# Reshaping a minibinder against FliT

The target was the flagellar protein FliT from Clostridium chauvoei.

Target sequence: MVEELLKEYKEITEKAIKEIENEADVDIYLDKREEILKKIFSLGIDRQEIKEIYKKLSIDVIDSNFKNSIIEEQNKVKEEIKKLHKSKNANRVYGSNIRTQSFFNRKI

Starting binder: MSEEEIRKEAKKVVEERTKKGSIDEESAKEILKEITELFREFKADGDPSPEELRLFRKLAEIYIFLRLYEISERFLKEQ

The two are predicted to dock like this:
């Protein structure tokens, strides 16, 4: 029972890694991860048993990969913003949209 | 002005997660602060484009993902 839940946790985490660029999907998988963990710890099972199955399934490796995937995606988005700013500086003549927006920014 | 728009969009994302109980308000404040500082760091000279707003919103969601991961990892790694 705990082993089946931990296998499901592993599978959901692997899906999250695979779909890291699709934030809506990852959000769903993270909700499922938390739900599975709540189920496991609600069973009142010995922590040592949970720890042994966690290691048996190599879940520590998968969780580390997931963390790295999140950090890598974070850095990619930061770089996209940086590239967009370089492109925006080259295209400053398109500032007409910004001027219109600034007229009504104050909510009168 | 532009900073206010970014803060507003990031706040929408963060409030959805706080409402679900996935993150606490302290984490929400940290995420908003980080997004605001990143906007300032990139030296935006005007109002953000729609693409900039989308990317900053995505970044706020990724910060939430990292926080959710840390919560889960702590439960599993406790001795």
């Amino acid at each position: 029972m705990v082993e089946e839940l931990l296998k499901e946790y592993k599978e959901i985490t692997e899906k999250a890694i695979k779909e890291i660029e699709n934030e809506a999907d990852v959000d769903i998988y993270l909700d499922k991860r938390e739900e599975i963990l709540k189920k496991i710890f609600s069973l009142g099972i010995d922590r040592q048993e949970i720890k042994e199955i966690y290691k048996k399934l190599s879940i520590d490796v998968i969780d580390s990969n997931f963390k790295n995937s999140i950090i890598e995606e974070q850095n990619k988005v930061k770089e996209e913003i940086k590239k967009l700013h370089k492109s925006k500086n080259a295209n400053r003549v398109y500032g007409s949209n910004i001027r219109t927006q600034s007229f009504f920014n104050r909510k009168i | 002005m532009s900073e206010e728009e970014i803060r507003k969009e990031a706040k929408k994302v963060v409030e959805e997660r706080t409402k679900k109980g996935s993150i606490d308000e302290e984490s929400a404040k940290e995420i908003l602060k980080e997004i605001t500082e990143l906007f300032r760091e990139f030296k935006a000279d005007g109002d953000p484009s729609p693409e900039e707003l989308r990317l900053f919103r995505k970044l706020a969601e990724i910060y939430i993902f990292l926080r959710l991961y840390e919560i889960s990892e702590r439960f599993l790694k406790e001795q």

All structures and outcomes here were computed rather than measured, and real binding may differ.

## Charged contacts on the binder's first and third helices

The first design made the swap Lys58Leu in the binder's third helix. Lys58 had rested against the target's Glu23 and Val77 and formed a salt bridge with its Glu73. The swap was predicted to diminish binding sharply, and the starting binder remained the incumbent. No reliable bound arrangement emerged, so leucine's contacts could not be read. Lysine offers both a hydrocarbon stem and a positive tip, and this acidic patch probably needed the tip.

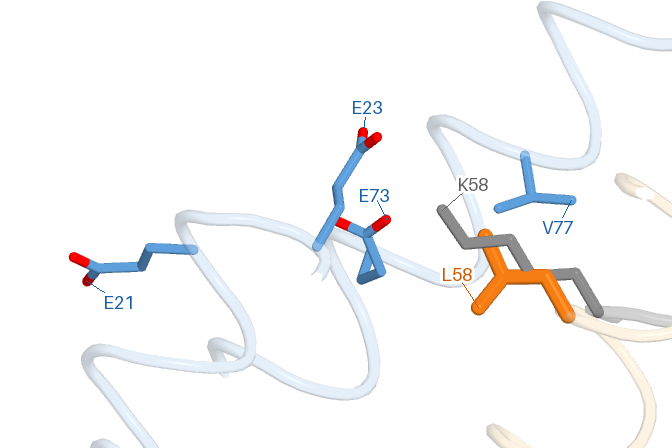
Lys58Leu beside the target's Glu23, Glu73 and Val77, with the old side chain in gray, the new one in orange and target residues in blue. Each close-up shows one of several predicted models, with close polar atoms joined by dashes; the discussion ignores those that don't recur across predictions.

Next came Lys20Asp in the first helix, paired with Gln79Ser at the binder's tail. Lys20 had formed salt bridges with the target's Asp27 and Asp31, while Gln79 only grazed its Arg47 and Lys51. Predicted binding was essentially unchanged, and neither swap was kept. Asp20 made no lasting contact, and Ser79 stayed as peripheral as glutamine. The lost salt bridges were apparently dispensable, perhaps because water competes well for exposed charges.

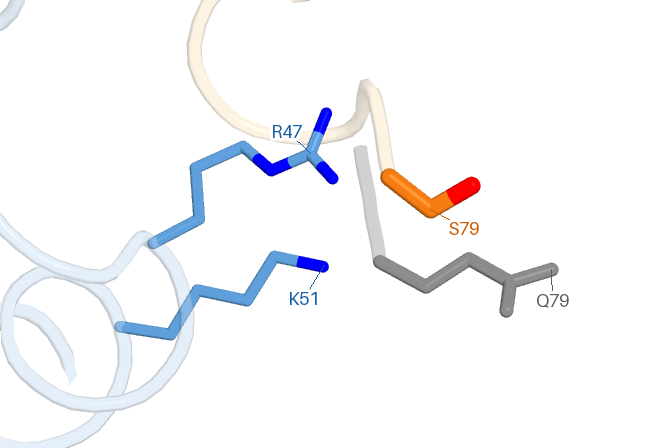
Gln79Ser near the target's Arg47 and Lys51.

## The far end of the third helix and its surroundings

Another design combined Glu34Arg in the second helix with Tyr69Asn in the third. The binder's Glu34 had no regular partner. Tyr69 had lain against the target's Asp63, Phe66, Lys67 and Ile70, hydrogen bonding to the Asp63 backbone. Together the swaps were predicted to boost binding, and this design became the incumbent.

Arg34 stayed clear of the target. Asn69 still touched the target's Phe66 and hydrogen bonded to its Arg33, as the binder's Ser72 now did too. A compact polar residue may have suited that arginine better than a bulky ring, but Arg34 could also have helped through overall charge, so neither swap could claim the gain alone.

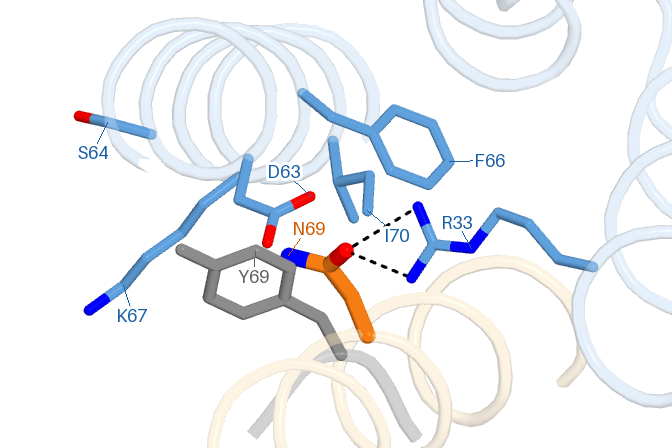
Tyr69Asn among the target's Arg33, Asp63, Phe66, Lys67 and Ile70.

Back on the first helix, Lys20Arg replaced the lysine that paired with the target's Asp27 and Asp31. The model expected binding to hold steady, and the incumbent stayed. Arg20 bridged only to Asp31, which also engaged the binder's Arg17. As with aspartate earlier, the identity of residue 20 seemed to matter little.

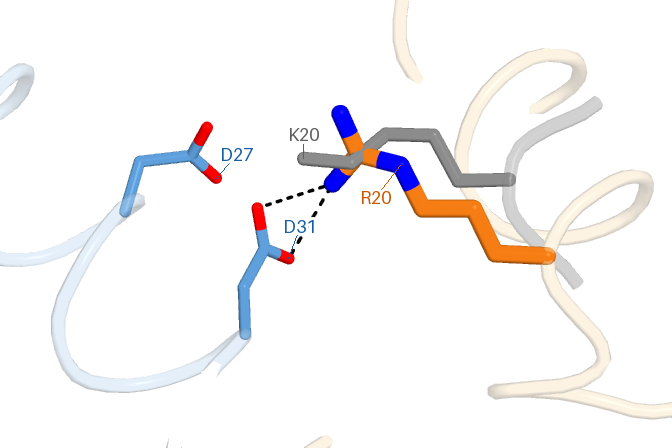
Lys20Arg beside the target's Asp27 and Asp31, with the old binder laid onto the new pose.

Leu76Ile altered a third-helix residue nestled against the target's Leu6, Tyr9, Leu37 and Tyr54. It made no appreciable difference to predicted binding and was not adopted. Isoleucine lost touch with Leu6 but kept the other partners, suggesting that this hydrophobic patch could accept a differently branched side chain of the same size.

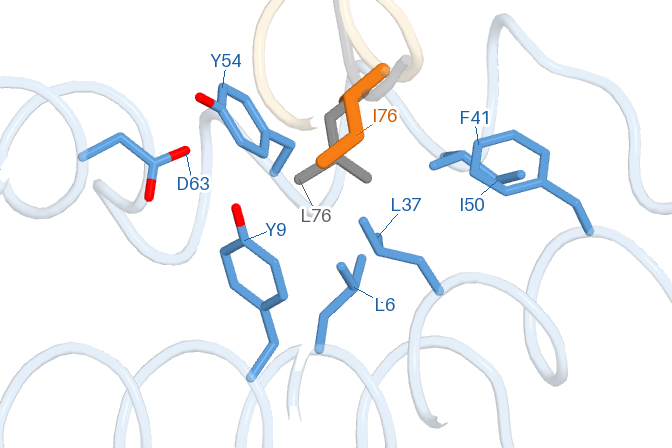
Leu76Ile amid the target's Leu6, Tyr9, Leu37 and Tyr54.

The following design joined Lys43Trp, in the loop after the second helix, with Phe75Tyr in the third helix. Lys43 had just brushed the target's His85, and Phe75 had leaned on its Leu37 and Phe41. Binding was predicted to stay about level, so both swaps were left behind. Trp43 hardly reached His85, while Tyr75 held on to Phe41 but not Leu37. The large indole found little to cover, and the retained ring at 75 probably did much the same job as before.

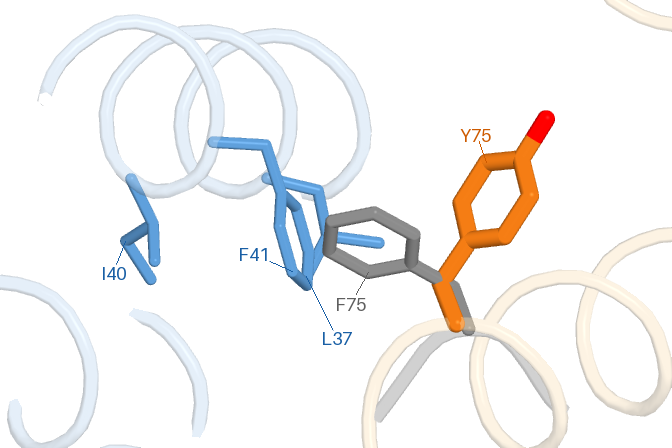
Phe75Tyr next to the target's Leu37, Ile40 and Phe41.

## The face opposite the target's long helix

Ile62Val trimmed a residue in the middle of the third helix, where isoleucine had pressed against the target's Glu73 and Gln74. This swap was predicted to boost binding and gave a new incumbent. Val62 touched the target's Ile70 and Gln74. Farther off, the binder's Arg17 gained a hydrogen bond to the target's Asp27 backbone and a salt bridge to its Asp31, and the binder's Ser22 hydrogen bonded to the target's Glu34. Removing a single carbon may have let the helices settle together more comfortably.

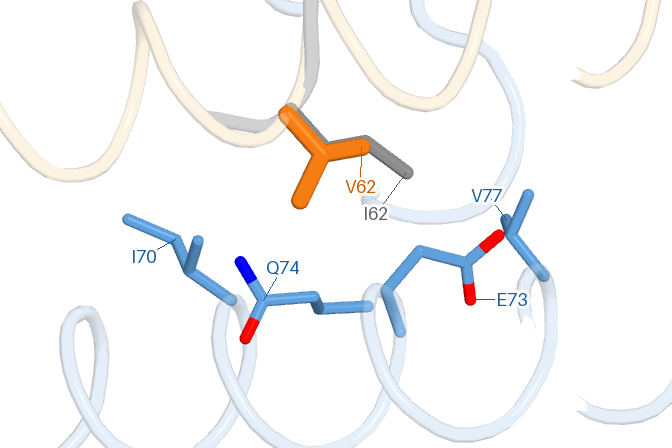
Ile62Val facing the target's Ile70, Glu73, Gln74 and Val77.

One helical turn earlier, Leu59Phe replaced a leucine that sat on the target's Val77. Predicted binding was greatly diminished, and the leucine was retained. The ring reached the target's Gln74, Val77 and Lys78, but the binder's Leu38 lost Lys78, its Tyr63 lost Gln74, and its Lys58 lost a salt bridge to Glu23. Phenylalanine probably crowded its neighbors, so its wider reach did not mean a better fit.

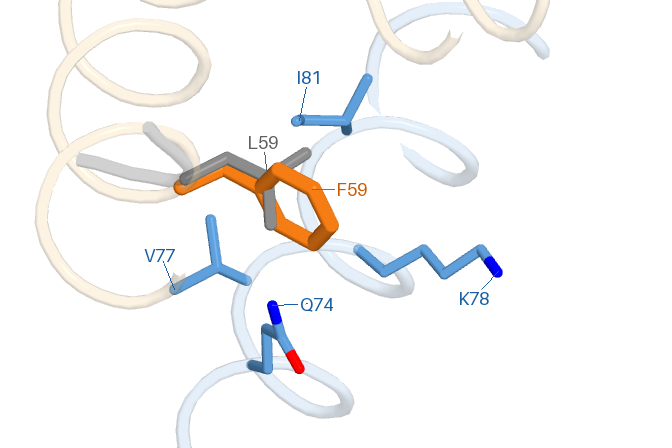
Leu59Phe opposite the target's Gln74, Val77, Lys78 and Ile81.

Phe56Gln put a polar side chain where a third-helix ring had covered the target's Ile81. The computed effect on binding was negligible, and the incumbent was unchanged. Gln56 scarcely met Ile81, while the binder's first helix picked up contacts with the target's Asp31, Glu34 and Lys38. Either the ring had contributed little or those gains offset its loss.

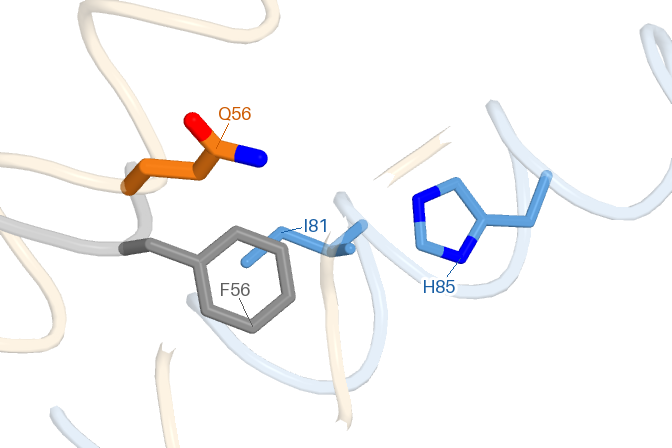
Phe56Gln near the target's Ile81 and His85.

## The binder's loop and the flank of its third helix

Lys43Arg exchanged one positive side chain for another at a loop position that had no persistent target contact in the incumbent. It was predicted to diminish binding and was dropped. Arg43 found no partner either, although the binder's Lys58 lost its salt bridge to the target's Glu23. The contacts offered no clear explanation, especially as tryptophan had been tolerated here in a paired swap.

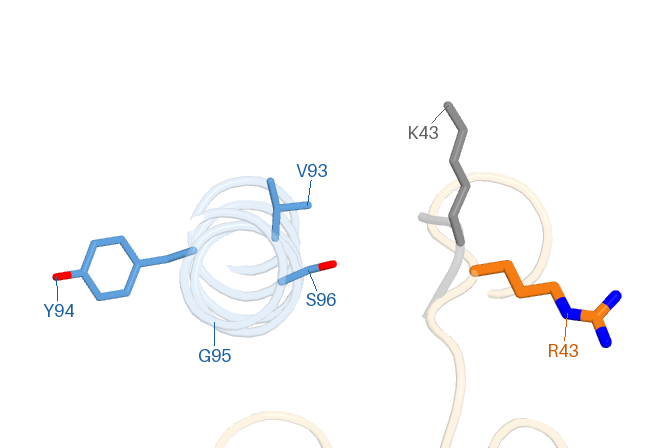
Lys43Arg with the target's Val93, Tyr94, Gly95 and Ser96.

In the third helix, Ser72Pro replaced a serine that touched the target's Tyr9 and hydrogen bonded to its Arg33. The model predicted that this would diminish binding severely, so serine stayed. Proline kept the Tyr9 contact but not the hydrogen bond. The binder's Phe75 and Leu76 both came away from the target's Leu37, and Leu76 also left Leu6. Proline lacks the backbone NH that a helix relies on, so it probably distorted this segment as well as removing the hydroxyl.

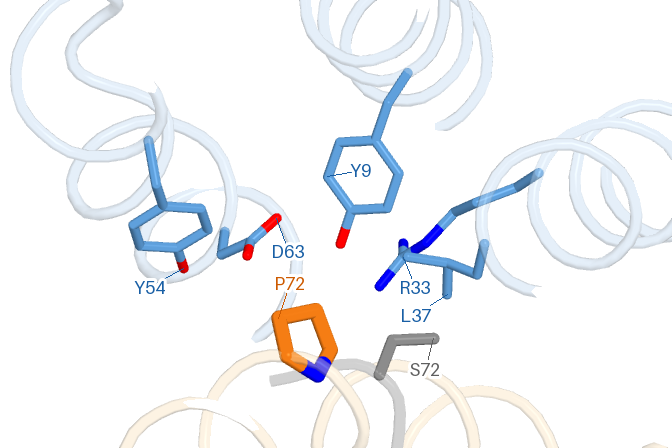
Ser72Pro among the target's Tyr9, Arg33 and Leu37.

Phe65Lys changed a third-helix residue that spanned the target's Glu23, Val26, Asp27, Leu30 and Ile70. Predicted binding came out much the same, and the swap was not carried forward. Lysine's stem lay along Val26 and Ile70, while its tip formed a salt bridge with the target's Glu73 and a hydrogen bond to the target's Ile20 backbone. These polar contacts plausibly made up for the lost ring in a site that mixed hydrophobic and acidic groups.

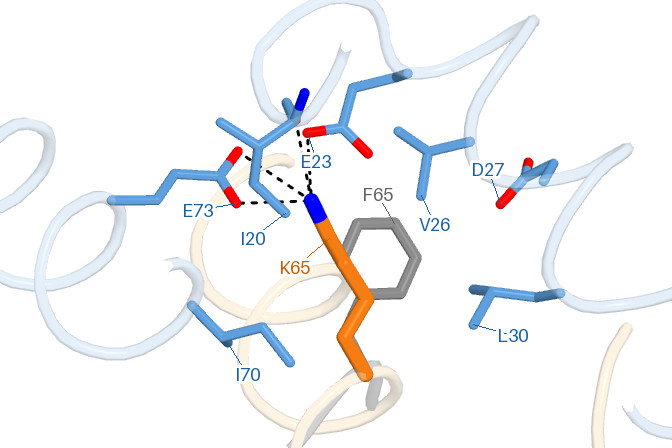
Phe65Lys surrounded by the target's Ile20, Glu23, Val26, Leu30, Ile70 and Glu73.

## From the target's His85 toward the middle of the interface

At the end of the binder's second helix, Phe42Met replaced a ring that lay on the target's Lys78, Ile81 and Lys82. The residue also made a backbone hydrogen bond with the target's His85. Methionine was predicted to boost binding, and this design took over as the incumbent. Met42 preserved that bond and fitted against Ile81 and His85, while the binder's Leu59 reached the target's Lys78. A flexible hydrophobic chain may have followed this surface better than a rigid ring.

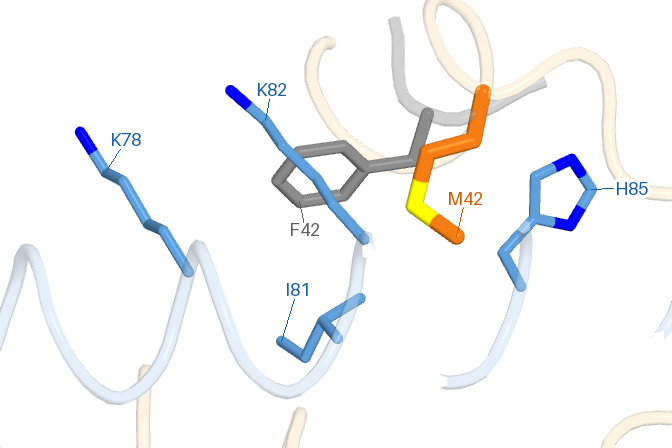
Phe42Met against the target's Lys78, Ile81, Lys82 and His85.

Glu52Gly removed a side chain near the start of the third helix that had rested on the target's Leu84 and formed a salt bridge with its Lys88. A steep fall in binding was predicted, and the swap was rejected. Glycine made only a glancing contact with Leu84, and the binder's Met42 lost the target's Ile81. Losing both packing and charge probably loosened this end of the interface, and glycine may also have weakened the helix.

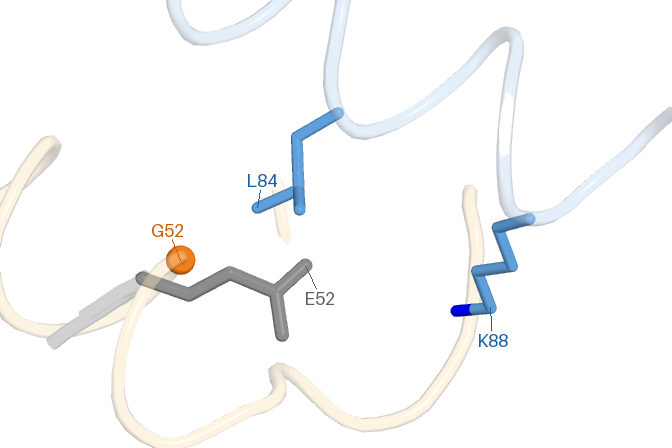
Glu52Gly beside the target's Leu84 and Lys88.

Tyr63Ser shrank a third-helix residue that had leaned on the target's Gln74. This left predicted binding roughly where it was, and the incumbent stood. Serine hydrogen bonded to Gln74, and the binder's Leu59 now touched that residue too. The glutamine seemed to accept a small polar partner as readily as a ring.

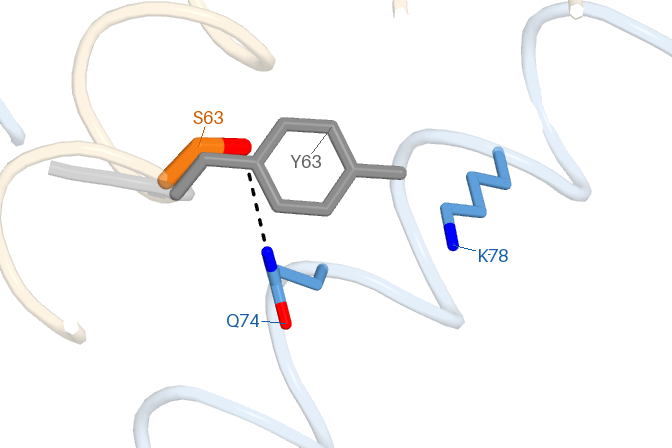
Tyr63Ser near the target's Gln74 and Lys78.

Glu52Asp was then combined with Tyr63Leu. In the incumbent, Glu52 engaged the target's Leu84 and Lys88, and Tyr63 met its Gln74. The pair was predicted to diminish binding heavily and was discarded.

Asp52 hydrogen bonded to the target's His85 but lost both of glutamate's partners, while Leu63 hardly touched Gln74. Backbone hydrogen bonds from the binder's Met42 and Asp47 to the target's His85 and Lys88 also disappeared. Given the glycine result at 52 and the tolerance for serine at 63, aspartate's shorter reach was the likelier cause, though it was never tried alone.

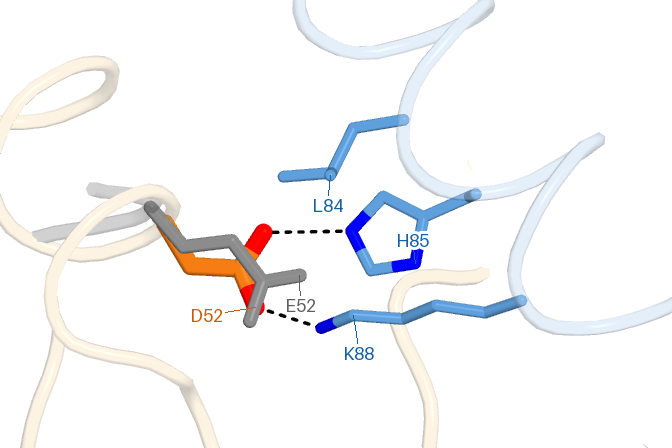
Glu52Asp with the target's Leu84, His85 and Lys88.

Phe65Tyr added a hydroxyl to the ring lying across the target's Glu23, Val26, Asp27, Leu30 and Ile70. It was predicted to diminish binding, and phenylalanine remained. Tyr65 kept the hydrophobic partners, added the target's Ile20, and hydrogen bonded to its Asp27 and Glu23 backbone. The contacts did not readily explain the decline. Possibly the rigid ring held its hydroxyl where shedding water was costly, whereas the flexible lysine could choose where to place its tip.

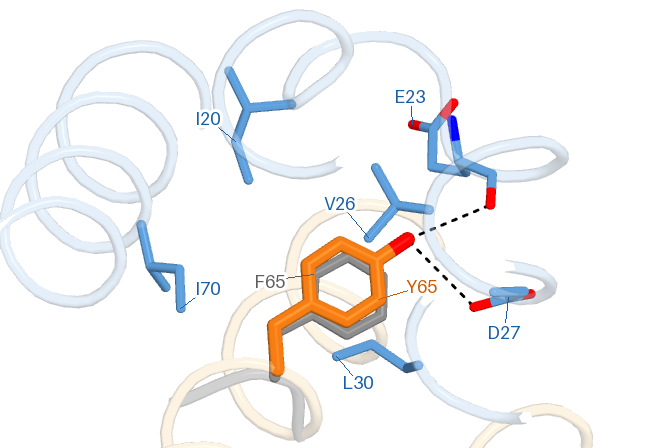
Phe65Tyr among the target's Ile20, Glu23, Val26, Asp27, Leu30 and Ile70.

## The interface as a whole

The best design overall carried Glu34Arg, Tyr69Asn, Ile62Val and Phe42Met. It was predicted to bind far better than the starting binder, with a confidently modelled interface.

Final binder: MSEEEIRKEAKKVVEERTKKGSIDEESAKEILKRITELFREMKADGDPSPEELRLFRKLAEVYIFLRLNEISERFLKEQ

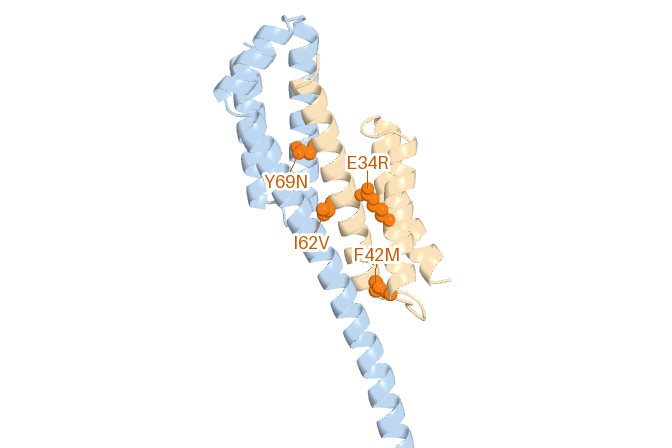
The whole final complex, with the target in pale blue, the binder in pale orange and the side chains that differ from the start as orange spheres.

The binder's third helix carried most of the interface, and the predictions favored long charged side chains at its positions 52 and 58. Glu52 reached the target's Leu84 and Lys88, while Lys58 covered the target's Val77 and paired with its Glu23 and Glu73.

Along the target's stretch from Ile70 to His85, the predictions favored modestly sized or flexible hydrophobic binder residues: Val62, Leu59 and Met42. The binder's Phe65 suited the surface around the target's Val26 and Leu30, with lysine a comparable alternative. Small polar residues, the binder's Asn69 and Ser72, served the target's Arg33, although Asn69 was only tested alongside Arg34. Beyond them, an aromatic ring at binder position 75 and leucine or isoleucine at 76 covered the target's hydrophobic patch around Leu37.

Binder positions 20, 56, 63 and 79 appeared more forgiving. The predictions argued against shortening Glu52, replacing Lys58 with leucine, enlarging Leu59 to a ring, or placing proline at 72, and less strongly against tyrosine at 65 and arginine at 43. Overall, they favored side chains whose length, charge and shape matched their site over those that simply touched more of the target.